# A minibinder for Macrococcus adenylyl-sulfate kinase

Adenylyl-sulfate kinase, here from Macrococcus, is an enzyme of sulfate activation. The site considered below comprises its N-terminal tail and helix, together with a neighbouring surface of loops, helix ends and part of a strand.

Target sequence: MRFNIGDISMILNNQLRVIWINGAFGVGKTTVANLLKVKIINSIIFDPEIAGTMLNKIYPEEMKKENFQDYIEWRNINNEILRKLIEGTDKIIIIPMTITNLNYYQEIISGLNSKIIRQFLLVADDYILIDRLNSRNESDRWPYDQINHCIRSFESIDFGTRIDTNVMNLDSIVEVIIESIK

Starting binder sequence: QNVIPLSPEIKELGEFIKEYVEERPGEISEEAYEHYEKVKEAVEEDDAVKFRRYARKFAKAVEQ

Predicted structure:
Amino acid sequence: MRFNIGDISMILNNQLRVIWINGAFGVGKTTVANLLKVKIINSIIFDPEIAGTMLNKIYPEEMKKENFQDYIEWRNINNEILRKLIEGTDKIIIIPMTITNLNYYQEIISGLNSKIIRQFLLVADDYILIDRLNSRNESDRWPYDQINHCIRSFESIDFGTRIDTNVMNLDSIVEVIIESIK
Amino acid sequence: QNVIPLSPEIKELGEFIKEYVEERPGEISEEAYEHYEKVKEAVEEDDAVKFRRYARKFAKAVEQ
């Protein structure tokens, strides 16, 4: 037998812990994450947007940035929380978050073994994203203004497994993800 | 409900734990043995999250 008792912890620390669902606004990241949580036993959702909303509520106008991802506090808070969740529970952590700046991504996952993270990028054409935002009565211009930036960014970056959502229903997308992580 | 399945390496680790216990009759503490029972359940259920939880507890109990 090639193992000893001391090997158990090392081997376990390389097992999947995080499923990151990336994609443009309107692509369905949050809905996919919620469906994954229902279908994967012992999983939780960690939503990095919550800290961004918090900072925007606290900061006065002269301190606000157009994109809360540009707050170093947003990146640092999310890193601390993610590390705490990984150490404090055995659950699978599902993260639905648009991230186009890979340096920001690296700050959020800083100190983690990259082997424990599985990355998915949901993609769709701009007219589909616009239609989906319209159908949920989105009143904020920011998501619409970011569509072209997201599409251009995602054409040039590698963020794991790409899933074309133009014609797939949400259940099919979830099944593709589940089969990929098995 | 879906479980995250055991990888081949984790299945091998499960076999190691089983052999470790079987080779040490009367030498495994009650606490360690209780965790081992949960490890066996995780293997039967093909449940990697449950396996990780109880294999870690098993190792800690054995090392104490």

All structures and outcomes described here were computed, not measured in an experiment.

The 64-residue binder began with its N-terminal loop alongside target Val38 to Ile41. Its helices 1 and 3 flanked the target's N-terminal helix, and helix 3 also reached target Asn42 and Asp90. Each trial made substitutions in the running best, initially this design, and was judged against it.

## The binder's N-terminal loop and the face of helix 3

Trial 1 combined p.Asn2Ile with p.Val49Gln and gave a better predicted binder. Like the asparagine, binder Ile2 made backbone hydrogen bonds with target Lys39 and Ile41 and touched Ile178, but it exchanged a further bond to Lys39 for contact with Ile40. On helix 3, Gln49 hydrogen-bonded to the target backbone at Asn42 and Asp90, which a valine side chain cannot do. Either change could explain the gain, and both were carried forward.

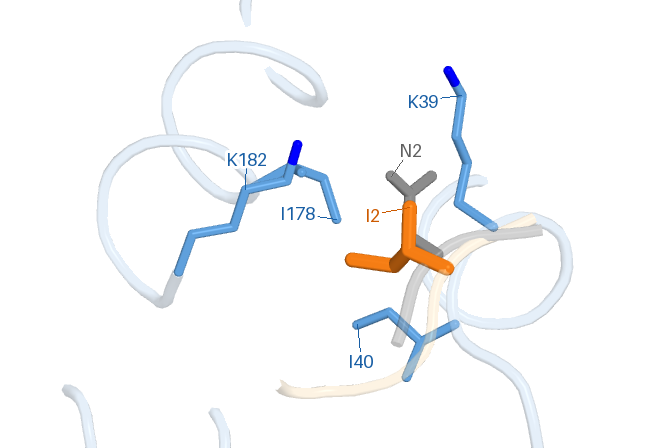
The p.Asn2Ile substitution, with the old side chain in gray, the new one in orange, and target Lys39, Ile40, Ile178 and Lys182 in blue. Throughout, dashed lines are the polar contacts of just the one model drawn; a bond that most other predictions lack is treated as absent in the text.

In trial 2, p.Ser7Thr and p.Ala59Glu left predicted binding about the same. Binder loop position 7 had no steady partner before or after. Binder Glu59 kept alanine's contact with target Ile8 and added hydrogen bonding to Ser9, while binder Glu63 lost touch with target Ile5. Gains and losses may have cancelled, and neither substitution was kept.

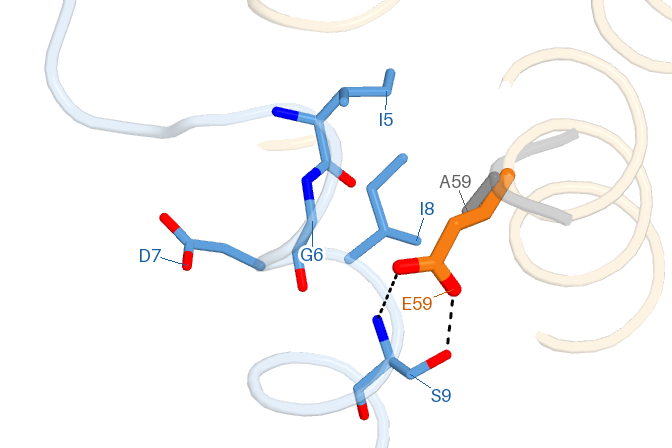
The p.Ala59Glu substitution beside target Ile5 to Ser9.

Trial 3, with p.Glu12Phe and p.Gln49Ser, was predicted to weaken binding and was set aside. On helix 1, Phe12 reached target Met1 but gave up glutamate's salt bridge to Arg2. Binder Ser49 still bonded to the backbone of target Asp90, yet seemed too short to reach Asn42 or Ile92. Either loss could have mattered.

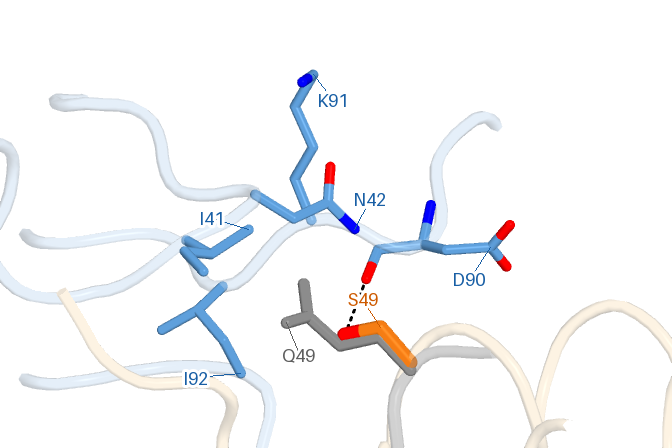
The p.Gln49Ser substitution with target Asn42, Asp90 and Ile92.

With p.Glu19His and p.Phe51Trp in trial 4, predicted binding was much weaker. Position 19 on helix 1 made no steady contact in either form, and Trp51 on helix 3 touched target Leu12 as phenylalanine had. Binder Leu13 lost its own contact with Leu12, perhaps through crowding by the larger ring, but the contacts hardly explain so large a decline. The pair was discarded.

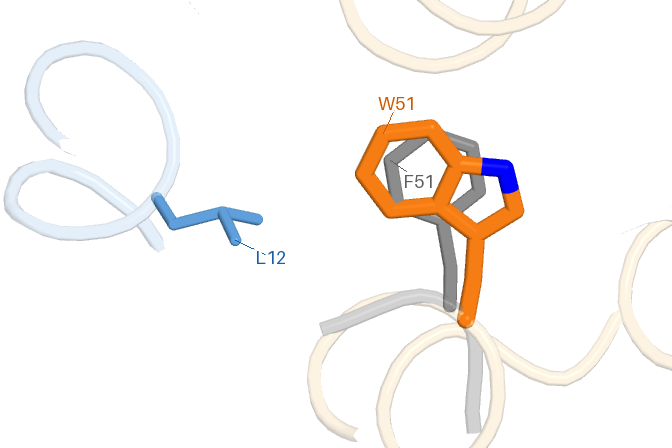
The p.Phe51Trp substitution next to target Leu12.

Trial 5 introduced p.Ile10Leu and p.Arg52Met, and predicted binding was stronger. Binder Arg52 had formed a salt bridge with target Asp90, but also lay near the positive charge of target Arg17. Neutral Met52 rested against target Leu12 and Gln15, so relief of repulsion is a plausible explanation. On helix 1, Leu10 preserved the contact with target Gln15, and neighbouring Glu9 gained a hydrogen bond to it. The effects were not separated, and both substitutions entered the running best.

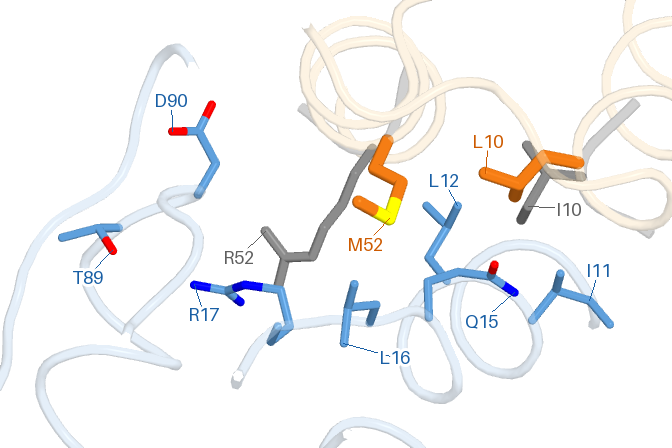
The p.Arg52Met and p.Ile10Leu substitutions with target Leu12, Gln15, Arg17 and Asp90.

## Along the target's N-terminal helix

Trial 6 brought together p.Gln1Glu, p.Ser7Gln, p.Leu13Glu and p.Phe58Tyr, producing a much poorer predicted binder. Binder Leu13 had nestled among target Phe3, Ile8 and Ile11; glutamate kept only Ile11 and paired with Arg2. A charge probably suited this oily patch badly. However, binder Glu1 also lost a hydrogen bond to target Val38, and binder Tyr58 shifted from target Ile8 to Phe3. Binder Gln7 stayed with target Gln15. None was retained.

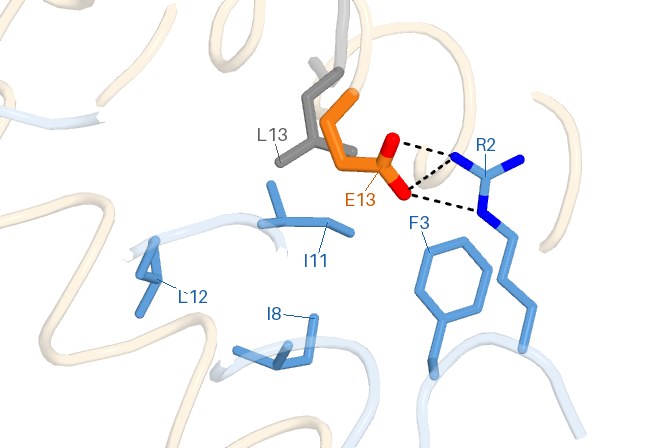
The p.Leu13Glu substitution among target Arg2, Phe3, Ile8 and Ile11.

The substitutions of trial 7, p.Ile4Leu and p.Glu63Leu, were predicted to be harmless but brought no gain. In the binder's loop, Leu4 still met target Ile92 and Ile181, although no longer Ile40. At the end of helix 3, Leu63 took over glutamate's contact with target Ile5. The running best was unchanged.

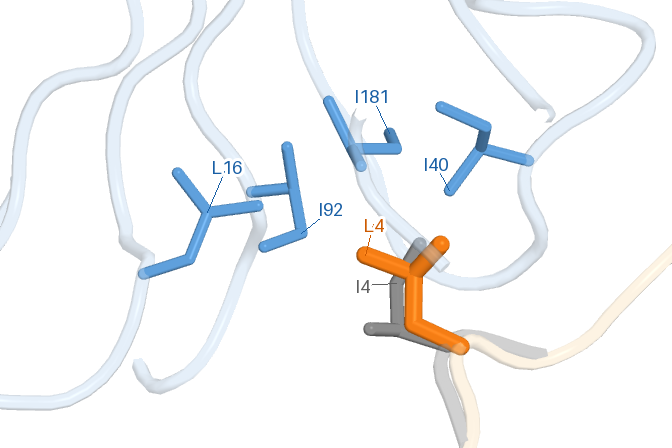
The p.Ile4Leu substitution with target Leu16, Ile40, Ile92 and Ile181.

Trial 8 paired p.Glu19Asp with p.Glu63Phe and was predicted to be harmful. Binder Asp19 lost only a marginal contact with target Met1. Binder Phe63 extended over target Ile5 and Gly6, while binder Val62 lost Ile5 and binder Phe16 lost target Ile8. The bulky ring may have disturbed the fit, and the pair was dropped.

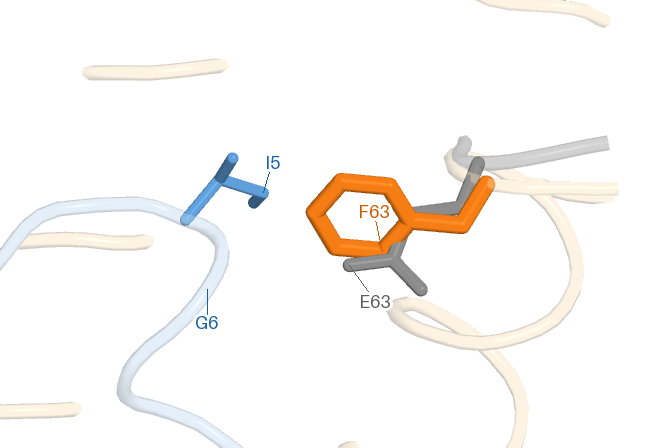
The p.Glu63Phe substitution beside target Ile5 and Gly6.

## The target's Ile92 surface and N-terminal tail

In trial 9, p.Gln49Val, p.Lys57Arg, p.Phe58Trp and p.Glu63Leu gave a poorer predicted binder and were not kept. Binder Val49 made nonpolar contacts in place of glutamine's hydrogen bonds. Binder Trp58 added target Ile5 to its contact with Ile8, but binder Phe16 and Ile17 both lost Ile8, suggesting crowding. Position 57 stayed off the interface, and position 63 stayed on target Ile5.

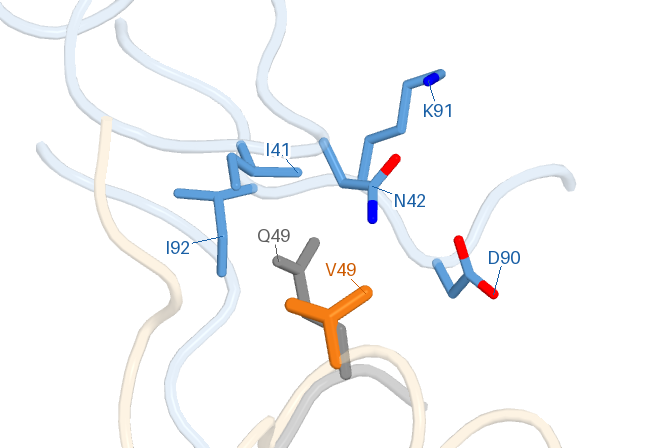
The p.Gln49Val substitution with target Asn42, Asp90 and Ile92.

Trial 10 made p.Ile4Met, p.Phe16Met, p.Arg53Tyr and p.Ala55Thr, and predicted binding was weaker. The ring of binder Phe16 had spanned target Met1, Phe3, Asn4, Ile5 and Ile8, whereas methionine reached only Phe3. Binder Tyr53 also forfeited the salt bridge to target Asp90. These losses seem the likeliest causes, since binder Met4 kept isoleucine's partners and binder Thr55 added target Ile8. The set was discarded.

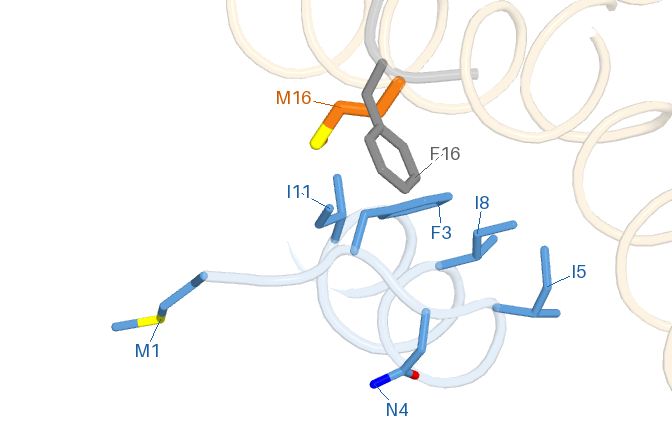
The p.Phe16Met substitution with target Met1, Phe3, Ile5 and Ile8.

Trial 11 comprised p.Ile2Asn, p.Ile4Leu, p.Gln49Val and p.Glu63Lys, which together were predicted to weaken binding. Binder Asn2 had no steady contact, and its neighbours Gln1 and Val3 let go of target Ile41, as though the loop had peeled away. In the binder, Val49 again lacked hydrogen bonds, Leu4 lost target Ile40, and Lys63 left target Ile5 to graze Ser9. The running best stood.

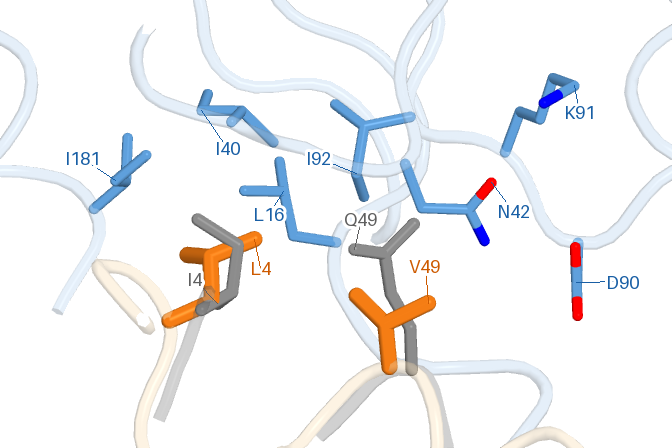
The p.Gln49Val and p.Ile4Leu substitutions with target Ile40, Asn42, Asp90, Ile92 and Ile181.

For p.Glu9Leu and p.Glu19Asp in trial 12, predicted binding was essentially unchanged. Binder Leu9 kept target Ile11 and traded polar links to Arg2 and Gln15 for contact with Phe3, apparently an even exchange. Neither substitution was kept. The tolerance of binder Asp19 here points towards Phe63 as the problem in trial 8.

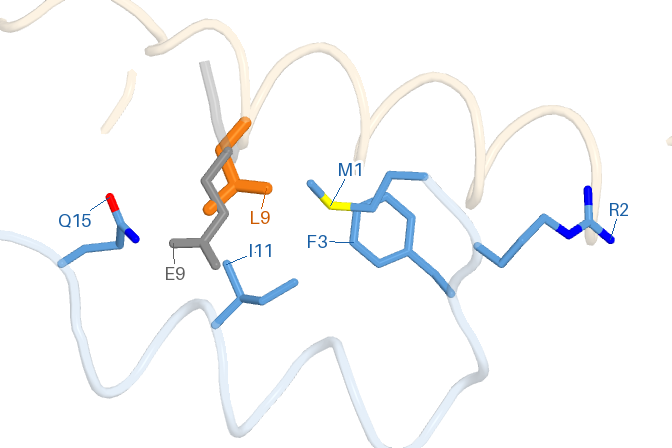
The p.Glu9Leu substitution near target Arg2, Phe3, Ile11 and Gln15.

## Target Phe3, Ile8 and the flanking contacts

Trial 13 joined p.Leu13Phe to p.Ala59Lys and yielded a poorer predicted binder. Binder Phe13 had the same partners as leucine, and binder Lys59 reached beyond target Ile8 to Ile5 and Gly6. However, the binder's loop rearranged its contacts, and its Glu9 lost target Ile11 and Gln15. Added bulk may have shifted the binder's seating. Both were dropped.

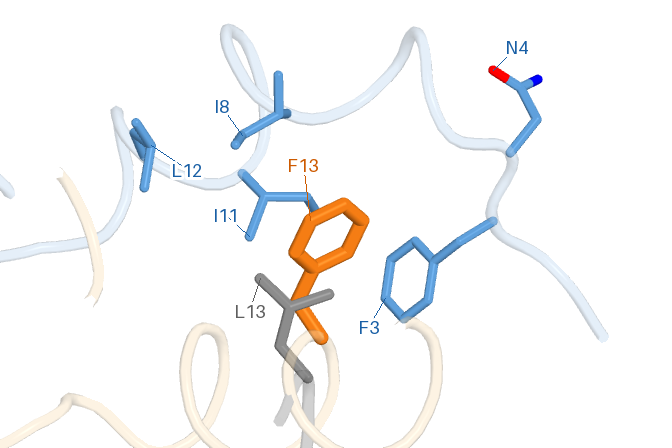
The p.Leu13Phe substitution among target Phe3, Ile8, Ile11 and Leu12.

In trial 14, p.Gln1Ser, p.Ile4Leu, p.Glu37Leu and p.Glu63Leu were predicted to be neutral and were not adopted. Binder Ser1 preserved the hydrogen bond to the backbone of target Val38, the leucines at 4 and 63 kept the existing nonpolar contacts, and position 37 on helix 2 remained outside the interface.

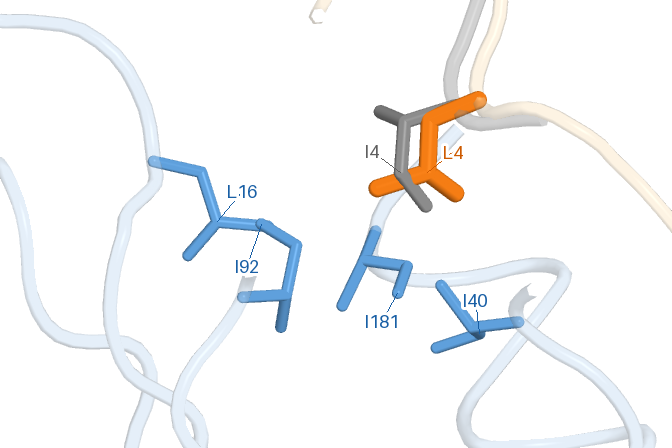
The p.Ile4Leu substitution beside target Ile40, Ile92 and Ile181.

Trial 15, with p.Phe16Lys and p.Phe58Thr, was predicted to be harmful. Binder Lys16, like methionine earlier, touched only target Phe3, and binder Thr58 no longer reached target Ile8. Removing both rings probably left the target's hydrophobic helix face less well covered. The phenylalanines stayed.

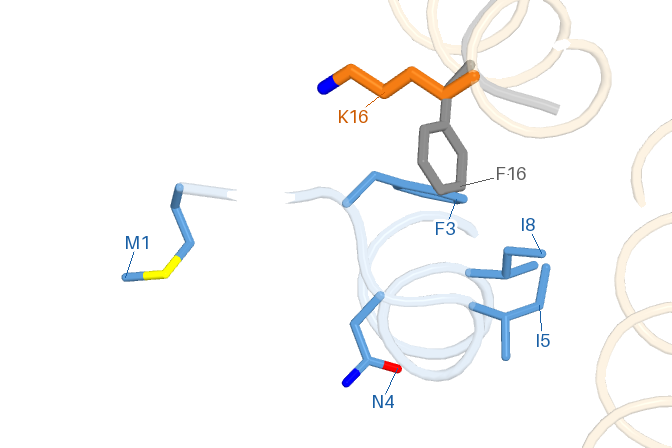
The p.Phe16Lys substitution with target Met1, Phe3, Asn4, Ile5 and Ile8.

After p.Leu10Asn and p.Leu13Phe in trial 16, predicted binding was much weaker. Binder Asn10 hydrogen-bonded to target Gln15, which leucine had simply touched, and met Ile11. Binder Glu9 lost both those partners, as in the earlier Phe13 design. Losing a nonpolar side chain at position 10 may have compounded a poor fit at 13. Neither was kept.

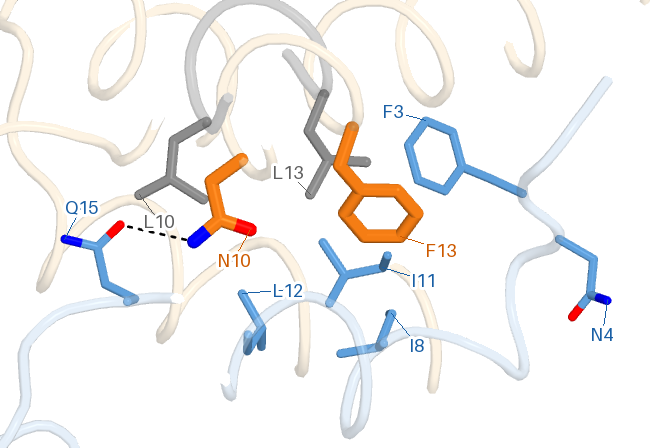
The p.Leu13Phe and p.Leu10Asn substitutions with target Phe3, Ile8, Ile11 and Gln15.

## Helix 3 from target Asp90 to Ser9

Trial 17 combined p.Gln1Asn, p.Ile17Phe, p.Gln49Ile and p.Arg53Tyr into a much poorer predicted binder. Binder Ile49 and Tyr53 both lay against target Asp90, but without the former hydrogen bonds and salt bridge. Binder Asn1 lost the bond to target Val38, while binder Phe17 still met target Ile8. The accumulated polar losses may explain the decline, and the set was rejected.

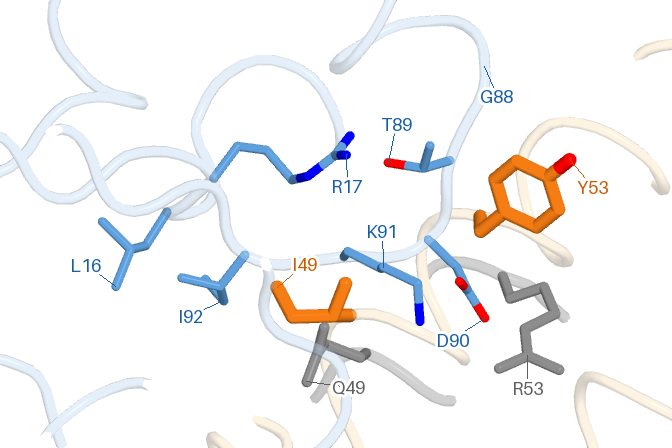
The p.Gln49Ile and p.Arg53Tyr substitutions near target Arg17, Asp90 and Ile92.

Trial 18 combined p.Ile4Leu, p.Ser7Thr, p.Ala59Glu and p.Glu63Leu, which were predicted to strengthen binding and were carried forward. Where binder Ala59 had only touched target Ile8, glutamate hydrogen-bonded to the backbone of Ile8 and Ser9 and to the Ser9 side chain. Binder Thr7 kept serine's bond to target Gln15, and the leucines behaved as in trial 7. Because those leucines alone had been neutral, the gain probably required Thr7, Glu59 or both. That pair had itself been neutral in trial 2, on an earlier running best, so its value apparently depended on the surrounding sequence.

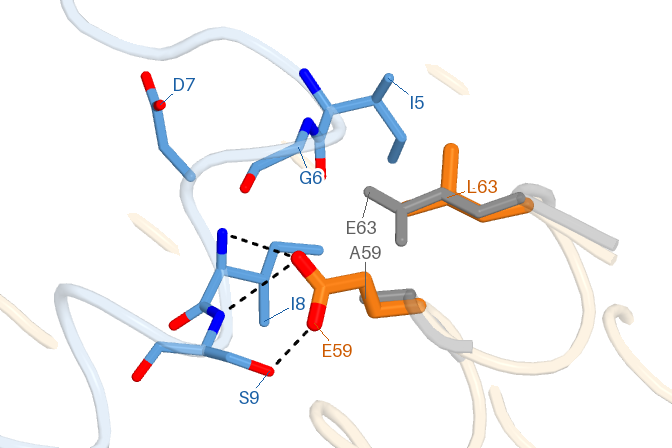
The p.Ala59Glu and p.Glu63Leu substitutions beside target Ile5 to Ser9.

## The interface as a whole

The design from trial 18 was the best overall. It was a far better predicted binder than the start, with a confidently modelled interface, and carried p.Asn2Ile, p.Ile4Leu, p.Ser7Thr, p.Ile10Leu, p.Val49Gln, p.Arg52Met, p.Ala59Glu and p.Glu63Leu.

Final binder sequence: QIVLPLTPELKELGEFIKEYVEERPGEISEEAYEHYEKVKEAVEEDDAQKFMRYARKFEKAVLQ

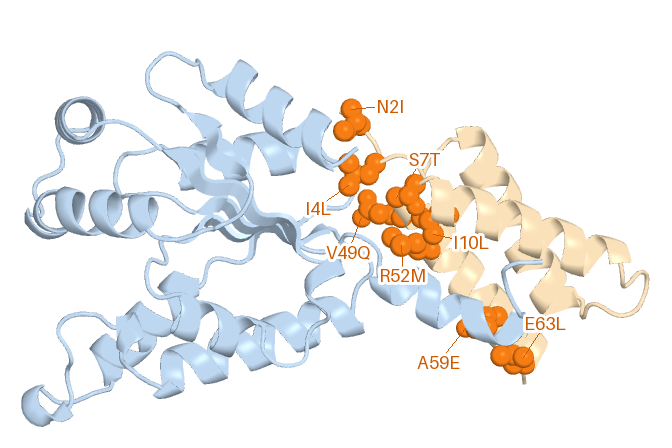
The final complex, with the target in pale blue, the binder in pale orange, and side chains that differ from the start as orange spheres.

Since substitutions always came in groups, preferences at single positions are inferences. The predictions favor a closely fitted hydrophobic cover for target Phe3, Ile5, Ile8 and Ile11, supplied by binder Leu13, Phe16, Ile17 and Phe58. They also favor a binder loop held to target Lys39 and Ile41 by backbone hydrogen bonds, with isoleucine at position 2 and isoleucine or leucine at 4.

On binder helix 3, they favor glutamine at 49 to reach the backbone of target Asn42 and Asp90, uncharged methionine at 52 near target Arg17, and arginine at 53 to pair with target Asp90. Glutamate at 59 can engage target Ser9, with a benefit that seems to depend on context. The changes to avoid, on these predictions, are a charge at binder position 13, loss of the ring at 16, asparagine at 10, a short or nonpolar side chain at 49, and added aromatic bulk at 13, 17, 51, 58 or 63.